# A Minibinder for a Helix and Loop of a RidA Family Protein

A proline near the end of a target helix lay at the centre of this binding site, offering a nonpolar ring just before the chain turned into a loop. The target was a RidA family protein from unclassified Candidatus Rokubacteria, and the binder was a four-helix minibinder of 76 residues. All structures and binding outcomes here were computed, and none was measured.

Target sequence: MAIRALQPKGFGRPLGMYSHGMEANGLVVVAGQVGTTPDGGLAGPDVEAQTRQVFENVATVVGAAGCTMRDVIRLQTFLVSADDIAGYMAARQEVFPRYFPSGVYPPNTLLVISRLVRPEFRVEVEALAVRPTRPAAPGAARRRPQPPRRPARRR

Starting binder: MMSLKELYKEAKKAEKKAKKPLADWLKGFAEVLGSGAKLSEKELLRNARNMLKFSKDKENKKLVRKMIREIKKAYR

Folding the sequences together gives this model.
């Protein structure tokens, strides 16, 4: 049983006493990501640009564990102003279809706090993902449509 | 009664015509259709409507509008 720190390719090493993420027993924990590009620059001054970059950074960290965003089971979002909620939500609406193509989204908690570690950061997101067990079954990557199950959820 | 099979075919056709970022969504959408996952019309339409809202390319918009119609058709 091994605990593995994640160091995504192209990310700088952490600047403090933390890892970008960790994986153990298929559980992937992602340290809070901010709106910086891999080279350390700010993606933009606005919450929309930073939110788009934050989710790219989460995707990169889970990718270091062999996951995709579809494997994310929990998000937690920290904003620094209630005025940024609408821009954050708009950026999510823009990028989530690509990350969650079924339209089923992971749970999220959104909080507005006084400040992130640097004053120019407007958003931070942490995540949990679950790495699938090795997909030895045939057809895991094959594309065949199946009829929908028709449980009487609505209608 | 072969509605999801036809939806998959339409998604693959649209993917070949689409520019990014729509092509990336259509690829993932087709993969989910082929995966056997339980899929909800409401959730699929929510994604497609967001793709339409944020698409800037005129041809991509046409493809998304077609996909919205195909999703609705598959669930009737």
């Amino acid at each position: 049983m091994a605990i593995r720190a994640l160091q995504p390719k192209g990310f700088g090493r952490p600047l403090g006493m933390y890892s970008h993420g960790m994986e153990a027993n298929g559980l992937v924990v992602v340290a809070g990501q901010v709106g910086t590009t891999p080279d350390g620059g700010l993606a933009g001054p606005d919450v929309e640009a930073q939110t788009r970059q934050v989710f790219e950074n989460v995707a990169t960290v889970v990718g270091a564990a062999g996951c995709t965003m579809r494997d994310v089971i929990r998000l937690q979002t920290f904003l620094v102003s209630a005025d940024d909620i609408a821009g954050y939500m708009a950026a999510r609406q823009e990028v989530f279809p690509r990350y969650f193509p079924s339209g089923v989204y992971p749970p999220n908690t959104l909080l507005v706090i006084s400040r992130l570690v640097r004053p120019e950061f407007r958003v931070e997101v942490e995540a949990l993902a679950v790495r699938p067990t090795r997909p030895a079954a045939p057809g895991a990557a094959r594309r065949r449509p199946q009829p929908p199950r028709r449980p009487a959820r609505r209608r | 009664m072969m509605s999801l099979k036809e939806l998959y075919k339409e998604a693959k056709k649209a993917e070949k015509k689409a520019k990014k970022p729509l092509a990336d969504w259509l690829k993932g959408f087709a993969e989910v259709l082929g995966s056997g996952a339980k899929l909800s019309e409401k959730e699929l339409l929510r994604n497609a409507r967001n793709m339409l809202k944020f698409s800037k390319d005129k041809e991509n918009k046409k493809l998304v509008r077609k996909m919205i119609r195909e999703i609705k058709k598959a669930y009737r």

Binder residues W25, N47 and M51 surrounded that proline, P97, and the rest of the interface covered target R70 and the stretch from Q93 to Y105. Each design was made from the incumbent, the best design so far, and compared with it. Replaced positions always belonged to the binder.

## The binder's loop and its flanking helices

Design 1 replaced K with E at position 38, a loop residue with no steady target contact. With this replacement, predicted affinity rose. E38 had no steady partner either, although the pose shifted, so the contacts did not explain the gain. The design became the incumbent.

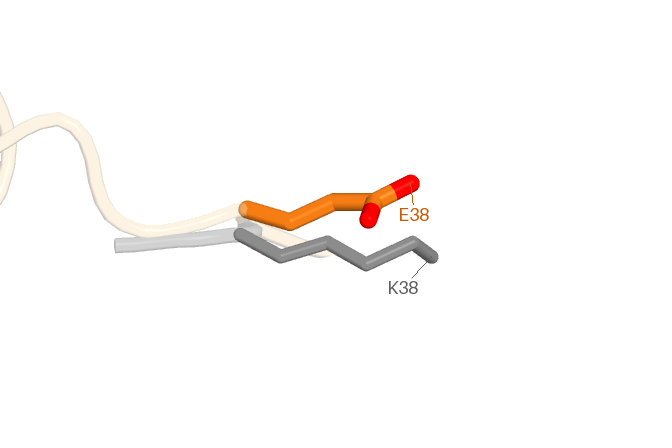
K to E at position 38, with the old side chain gray and the new one orange; target residues, blue in close-ups, were too distant to draw. Here and below, any dashes link polar atoms that lie close in one sampled model; the description keeps to bonds found in a majority of the models.

Design 2 replaced D with W at position 24 and V with M at position 32. D24 had grazed target R98, and V32 had rested on target P101. The prediction was a large regression from the incumbent. No reliable pose emerged, perhaps because one or both larger side chains crowded the interface.

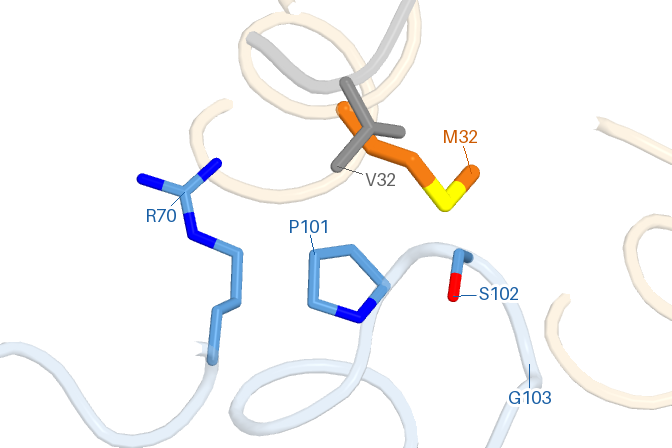
V to M at position 32, laid onto the earlier pose beside target R70, P101, S102 and G103.

Design 3 changed E to Q at position 43, N to G at 47 and N to S at 50. E43 had touched target G103, and N50 target Q93. N47 had lain against target P97 and hydrogen-bonded to target Y105 and the backbone of F100 and P101. Modelled binding was judged far worse. The binder adopted a different pose, with G47 brushing target E120, S50 against target L42, and Q43 without a steady partner. Glycine has no amide side chain to make the bonds of N47, a plausible cause that this design did not isolate.

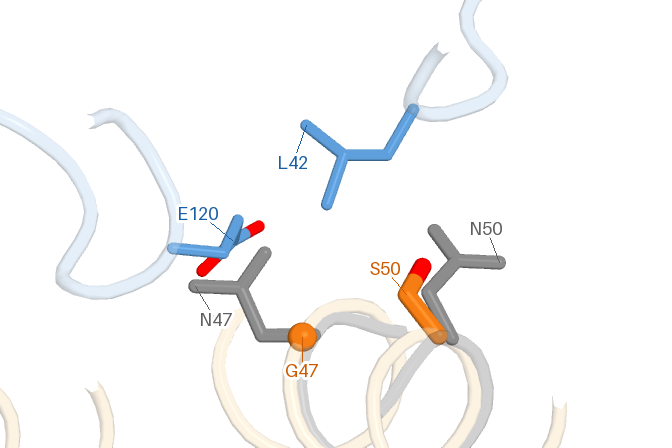
N to G at position 47 and N to S at 50, in the new pose near target L42 and E120.

Design 4 changed Y to F at position 8, D to Q at 24 and L to T at 44. The old residues had touched target P148, R98 (lightly) and S102, respectively. In the modelled complex, the variant bound far less favorably than the incumbent and could not be placed with confidence. Threonine, shorter than leucine and less suited to helices, may have loosened the packing against the target loop.

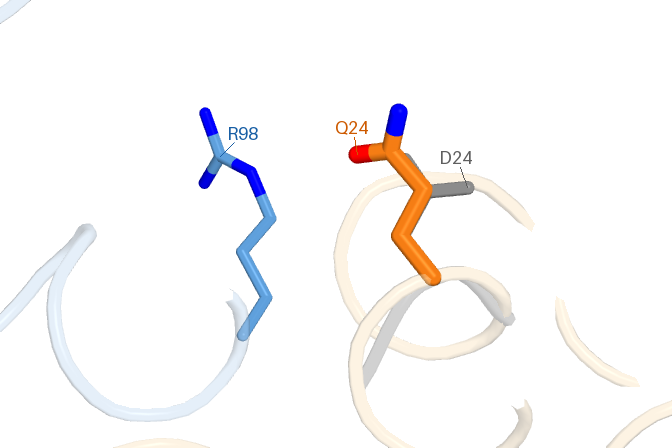
D to Q at position 24, laid onto the earlier pose beside target R98.

## The target's helix and tail

Design 5 replaced A with R at position 37 and N with F at position 50. A37 had lacked a steady contact, while N50 had rested on target Q93. This variant was predicted to be a stronger binder than the incumbent. F50 covered both Q93 and P97 of the target, and aromatic rings often pack well on proline. The pose also shifted, and binder L33, S35, G36 and R37 formed backbone hydrogen bonds with G139, A141 and R142 in the target's C-terminal tail. Either replacement could have supplied the gain, and both were carried forward.

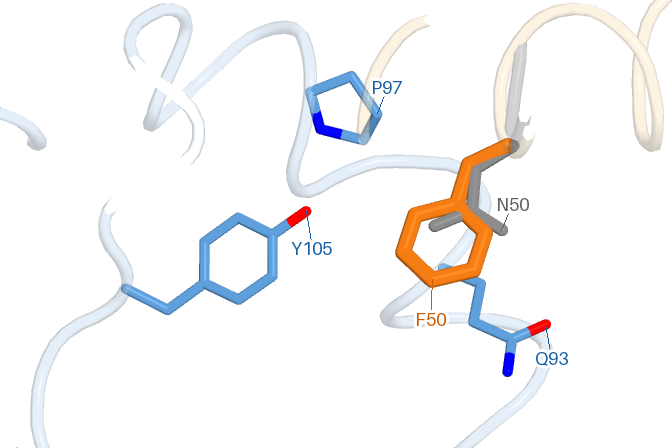
N to F at position 50, in the new pose with target Q93, P97 and Y105.

Design 6 changed W to F at position 25 and F to H at 50. W25 had covered target P97 and R98, and F50 target Q93 and P97. When the binder carried both replacements, its expected affinity fell sharply. Its placement became uncertain, possibly because a smaller ring and a more polar one enclosed the proline less well.

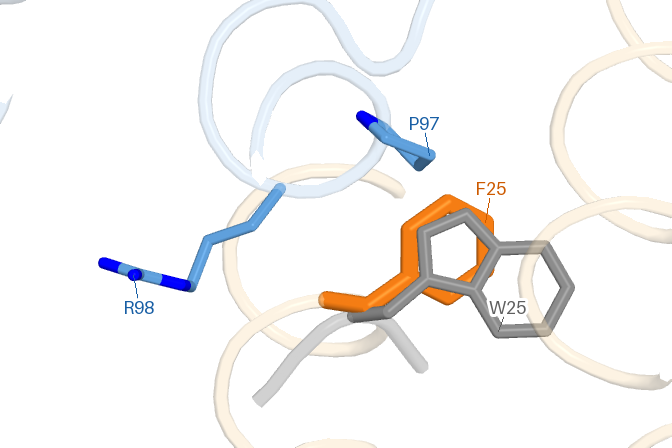
W to F at position 25, with target P97 and R98.

Design 7 changed E to R at position 41, L to V at 44 and Y to Q at 75. E41 had skimmed target Q146, while L44 and Y75 had leaned on target S102 and R143, respectively. The computed result was a large regression, with no dependable pose. As in design 4, a shorter, beta-branched residue occupied position 44, but added positive charge near the arginine-rich tail or the lost tyrosine could equally have mattered.

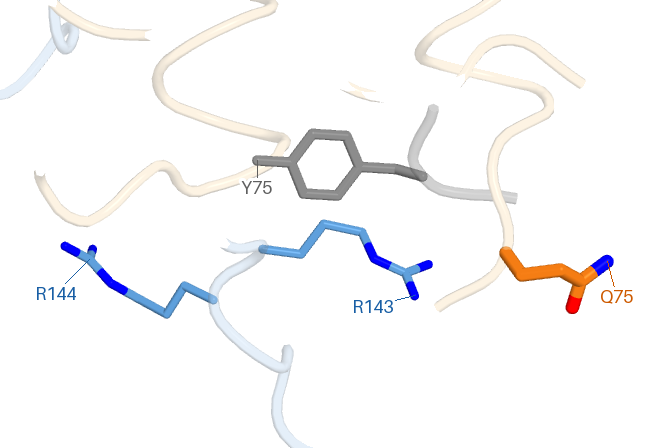
Y to Q at position 75, laid onto the earlier pose beside target R143 and R144.

## The target's loop and its surroundings

Design 8 replaced only E with Q at position 43, where glutamate had touched target G103 and formed a salt bridge with target R144. Predicted binding was judged about equivalent, and the incumbent stayed. Q43 kept the G103 contact, while the salt bridge and a contact between binder E38 and target R142 disappeared. Those tail contacts therefore seemed to contribute little.

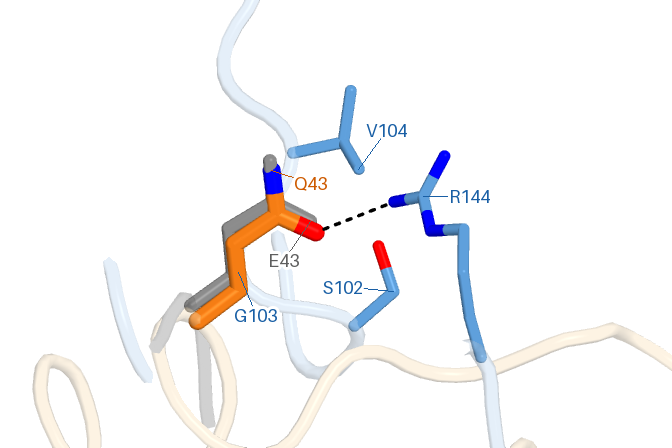
E to Q at position 43, with target S102, G103, V104 and R144.

Design 9 changed M to E at position 1 and A to D at 74. M1 had no steady partner, and A74 had grazed target R143. The variant bound far less favorably in the modelled complex. Neither new residue held a target contact, binder S35 lost its backbone bond to target G139, and binder L39 left target S102. Aspartate is a poor helix former and may have disturbed helix 4, with effects elsewhere.

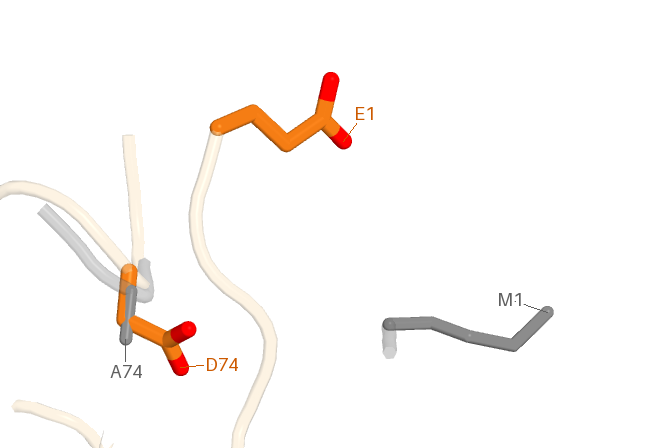
M to E at position 1 and A to D at 74, with no target residue near enough to draw.

Design 10 changed V to Y at position 32, E to L at 43 and F to R at 54. V32 had met target P101, E43 target G103 and R144, and F54 target A90, Q93 and E94. This variant was predicted to be a much weaker binder and had no trustworthy pose. Tyrosine may have been too bulky beside the loop, or arginine a poor substitute for a flat ring on the helix.

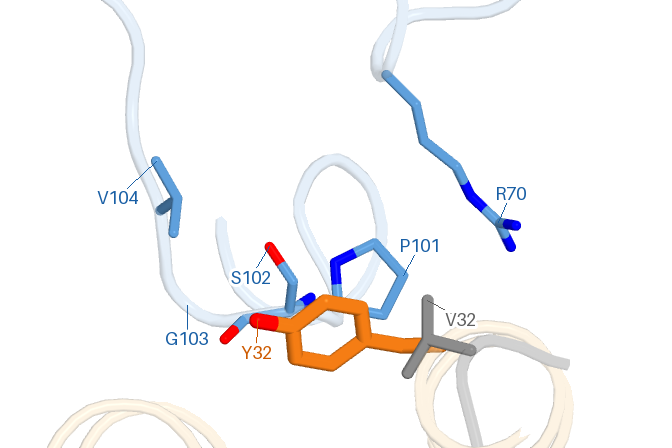
V to Y at position 32, laid onto the earlier pose beside target R70 and P101 through V104.

Design 11 changed E to R at position 31, R to P at 37 and K to H at 53. E31 had formed a salt bridge with target R70, R37 a backbone bond with target R142, and K53 a hydrogen bond with target Q93. With these replacements, predicted affinity dropped steeply, and the pose was unresolved. Each offered a possible reason: arginine could repel R70, proline lacks a backbone NH and restricts a loop, and histidine has less reach than lysine.

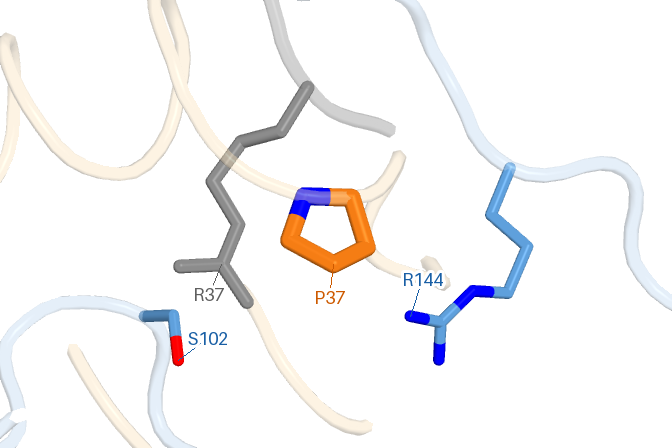
R to P at position 37, laid onto the earlier pose beside target S102 and R144.

Design 12 replaced E with W at position 43 and A with Q at position 74. E43 had contacted target G103 and R144, and A74 had just reached target R143. The prediction was a large step back from the incumbent, with no reliable placement. Since the charge at 43 had appeared dispensable, the bulk of tryptophan or the replacement at 74 was the likelier cause.

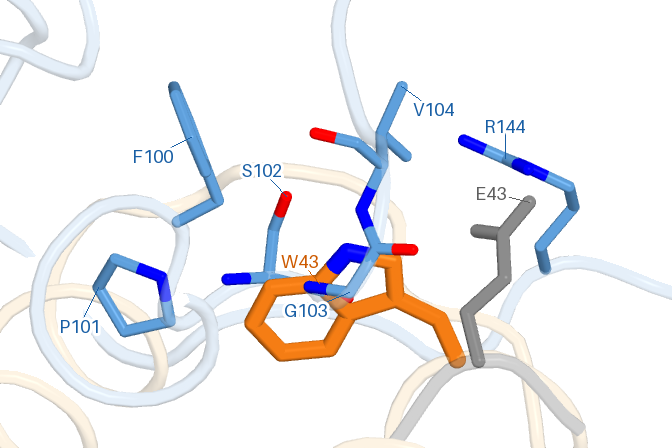
E to W at position 43, laid onto the earlier pose beside target F100 through V104 and R144.

Design 13 replaced L with F at position 33, whose backbone had hydrogen-bonded to target A141. Its computed binding was judged far worse, and no convincing complex emerged. Phenylalanine could make the same backbone bond, so the loss suggested that its larger, rigid ring did not fit the space leucine had occupied.

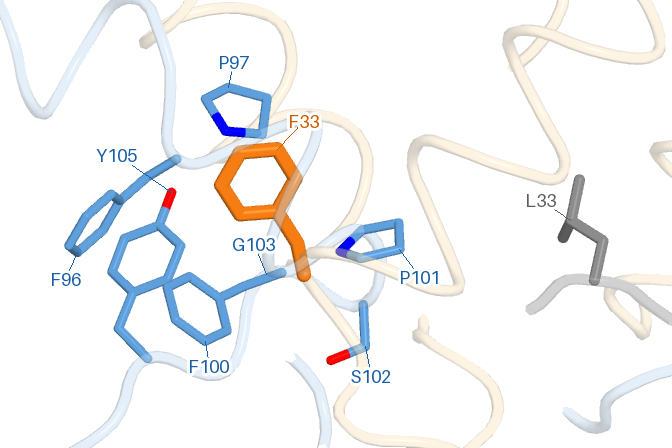
L to F at position 33, laid onto the earlier pose beside target F96, P97, F100 through G103, and Y105.

Design 14 changed D to E at position 24, E to V at 31 and A to G at 74. D24 and A74 had lightly touched target R98 and R143, respectively, and E31 had paired with target R70. In the modelled complex, binding was far less favorable and the pose uncertain. Valine could not preserve the salt bridge, and glycine may have weakened helix 4, but these effects were not separated.

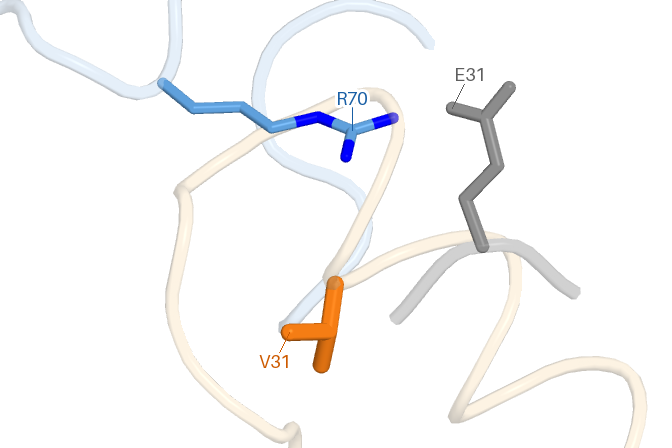
E to V at position 31, laid onto the earlier pose beside target R70.

## The binder's amino terminus

Design 15 replaced M with E at position 1 alone, where methionine had made no steady contact. The variant was essentially no different from the incumbent in predicted binding and was not kept. E1 only brushed target R142. By inference, the loss in design 9 came from D74, alone or together with E1.

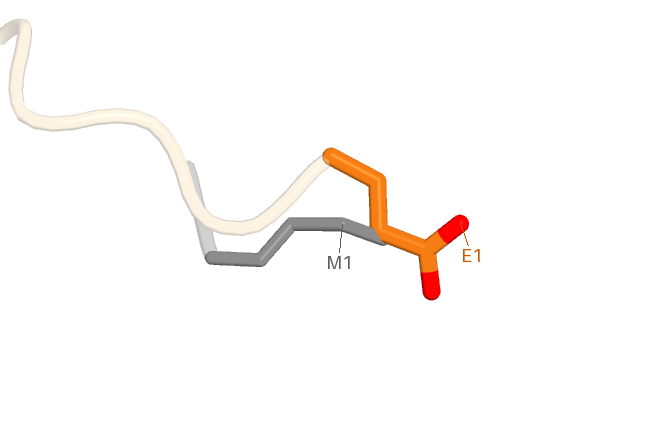
M to E at position 1, with no target residue near enough to draw.

Design 16 replaced S with A at position 3, which had grazed target R143. With alanine there, expected affinity held roughly steady, and the incumbent remained. A3 had no steady contact, and binder E38 again left target R142, further suggesting that these contacts were dispensable.

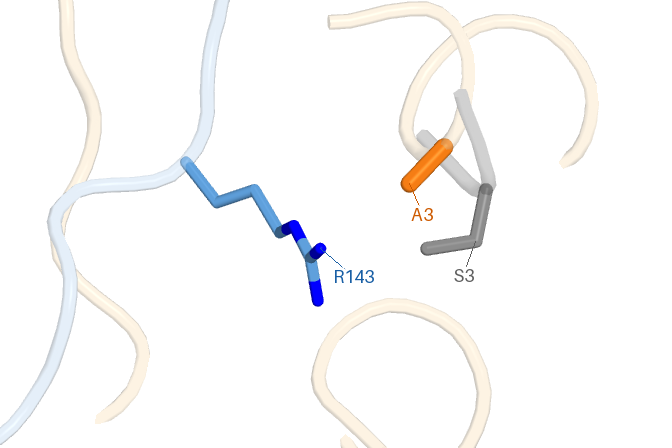
S to A at position 3, with target R143.

## The binder's central helices

Design 17 changed F to L at position 29, E to Q at 43 and S to E at 55. F29 had skimmed target P101, E43 had contacted target G103 and R144, and S55 had no steady partner. The prediction was an improvement on the incumbent, and all three were carried forward. L29 still skimmed P101, Q43 kept only G103, and E55 made no steady contact, while binder G36 and E38 lost contacts with target R142. These changes did not explain the gain. Because Q43 alone had been neutral, L29, E55 or the combination was probably responsible.

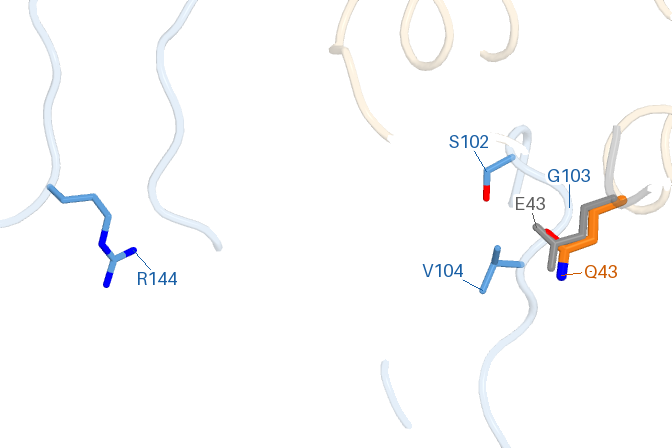
E to Q at position 43, with target S102, G103, V104 and R144.

Design 18 replaced M with F at position 51, which had rested on target P97. Against the incumbent, its modelled binding was judged far worse. F51 still touched P97, and binder N47 gained packing against target Y105, so the contacts gave no clear reason. Flexible methionine may have fitted a space that a rigid ring strained.

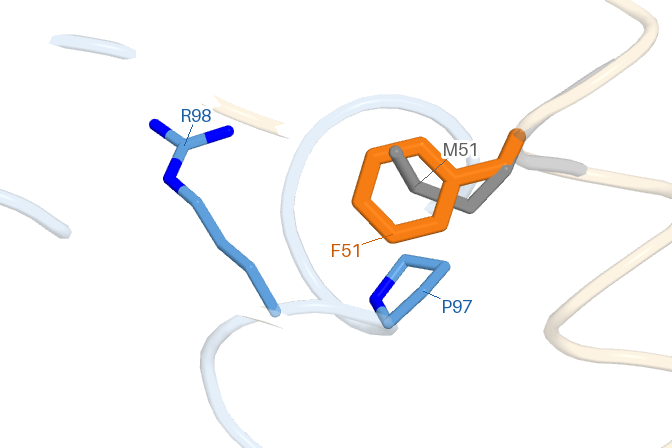
M to F at position 51, with target P97 and R98.

## The interface as a whole

Design 17 was the best overall, with a confidently modelled interface and predicted binding far better than that of the start. It carried F to L at position 29, A to R at 37, K to E at 38, E to Q at 43, N to F at 50 and S to E at 55.

Final binder: MMSLKELYKEAKKAEKKAKKPLADWLKGLAEVLGSGRELSEKQLLRNARFMLKFEKDKENKKLVRKMIREIKKAYR

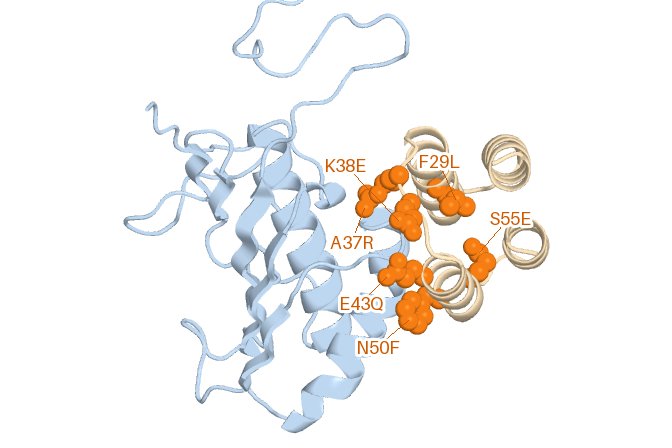
The final complex, with the target pale blue, the binder pale orange and the side chains that differed from the start as orange spheres.

The predictions favored a nonpolar cover over the target helix, with binder W25, F50 and a flexible M51 around target P97, and binder F54 across target A90, Q93 and E94. At the target loop, they favored hydrogen bonds from binder N47 and R46 to the backbone, flanked by aliphatic V32, L39 and L44. An acidic binder residue at 31 met target R70, binder K53 bonded to target Q93, and position 43 accepted E or Q. Many of these preferences rested on modelled contacts or grouped replacements and so remained inferences.

The clearest things to avoid were phenylalanine at binder positions 33 and 51, each sufficient for a large predicted loss, followed by aspartate at 74. Designs that removed the amide at 47 or the acid at 31, enlarged V32 or shortened L44 also fared poorly, though always alongside other replacements. Overall, the predictions favored rings on the target helix, polar groups facing the loop backbone, and medium-sized nonpolar side chains between them.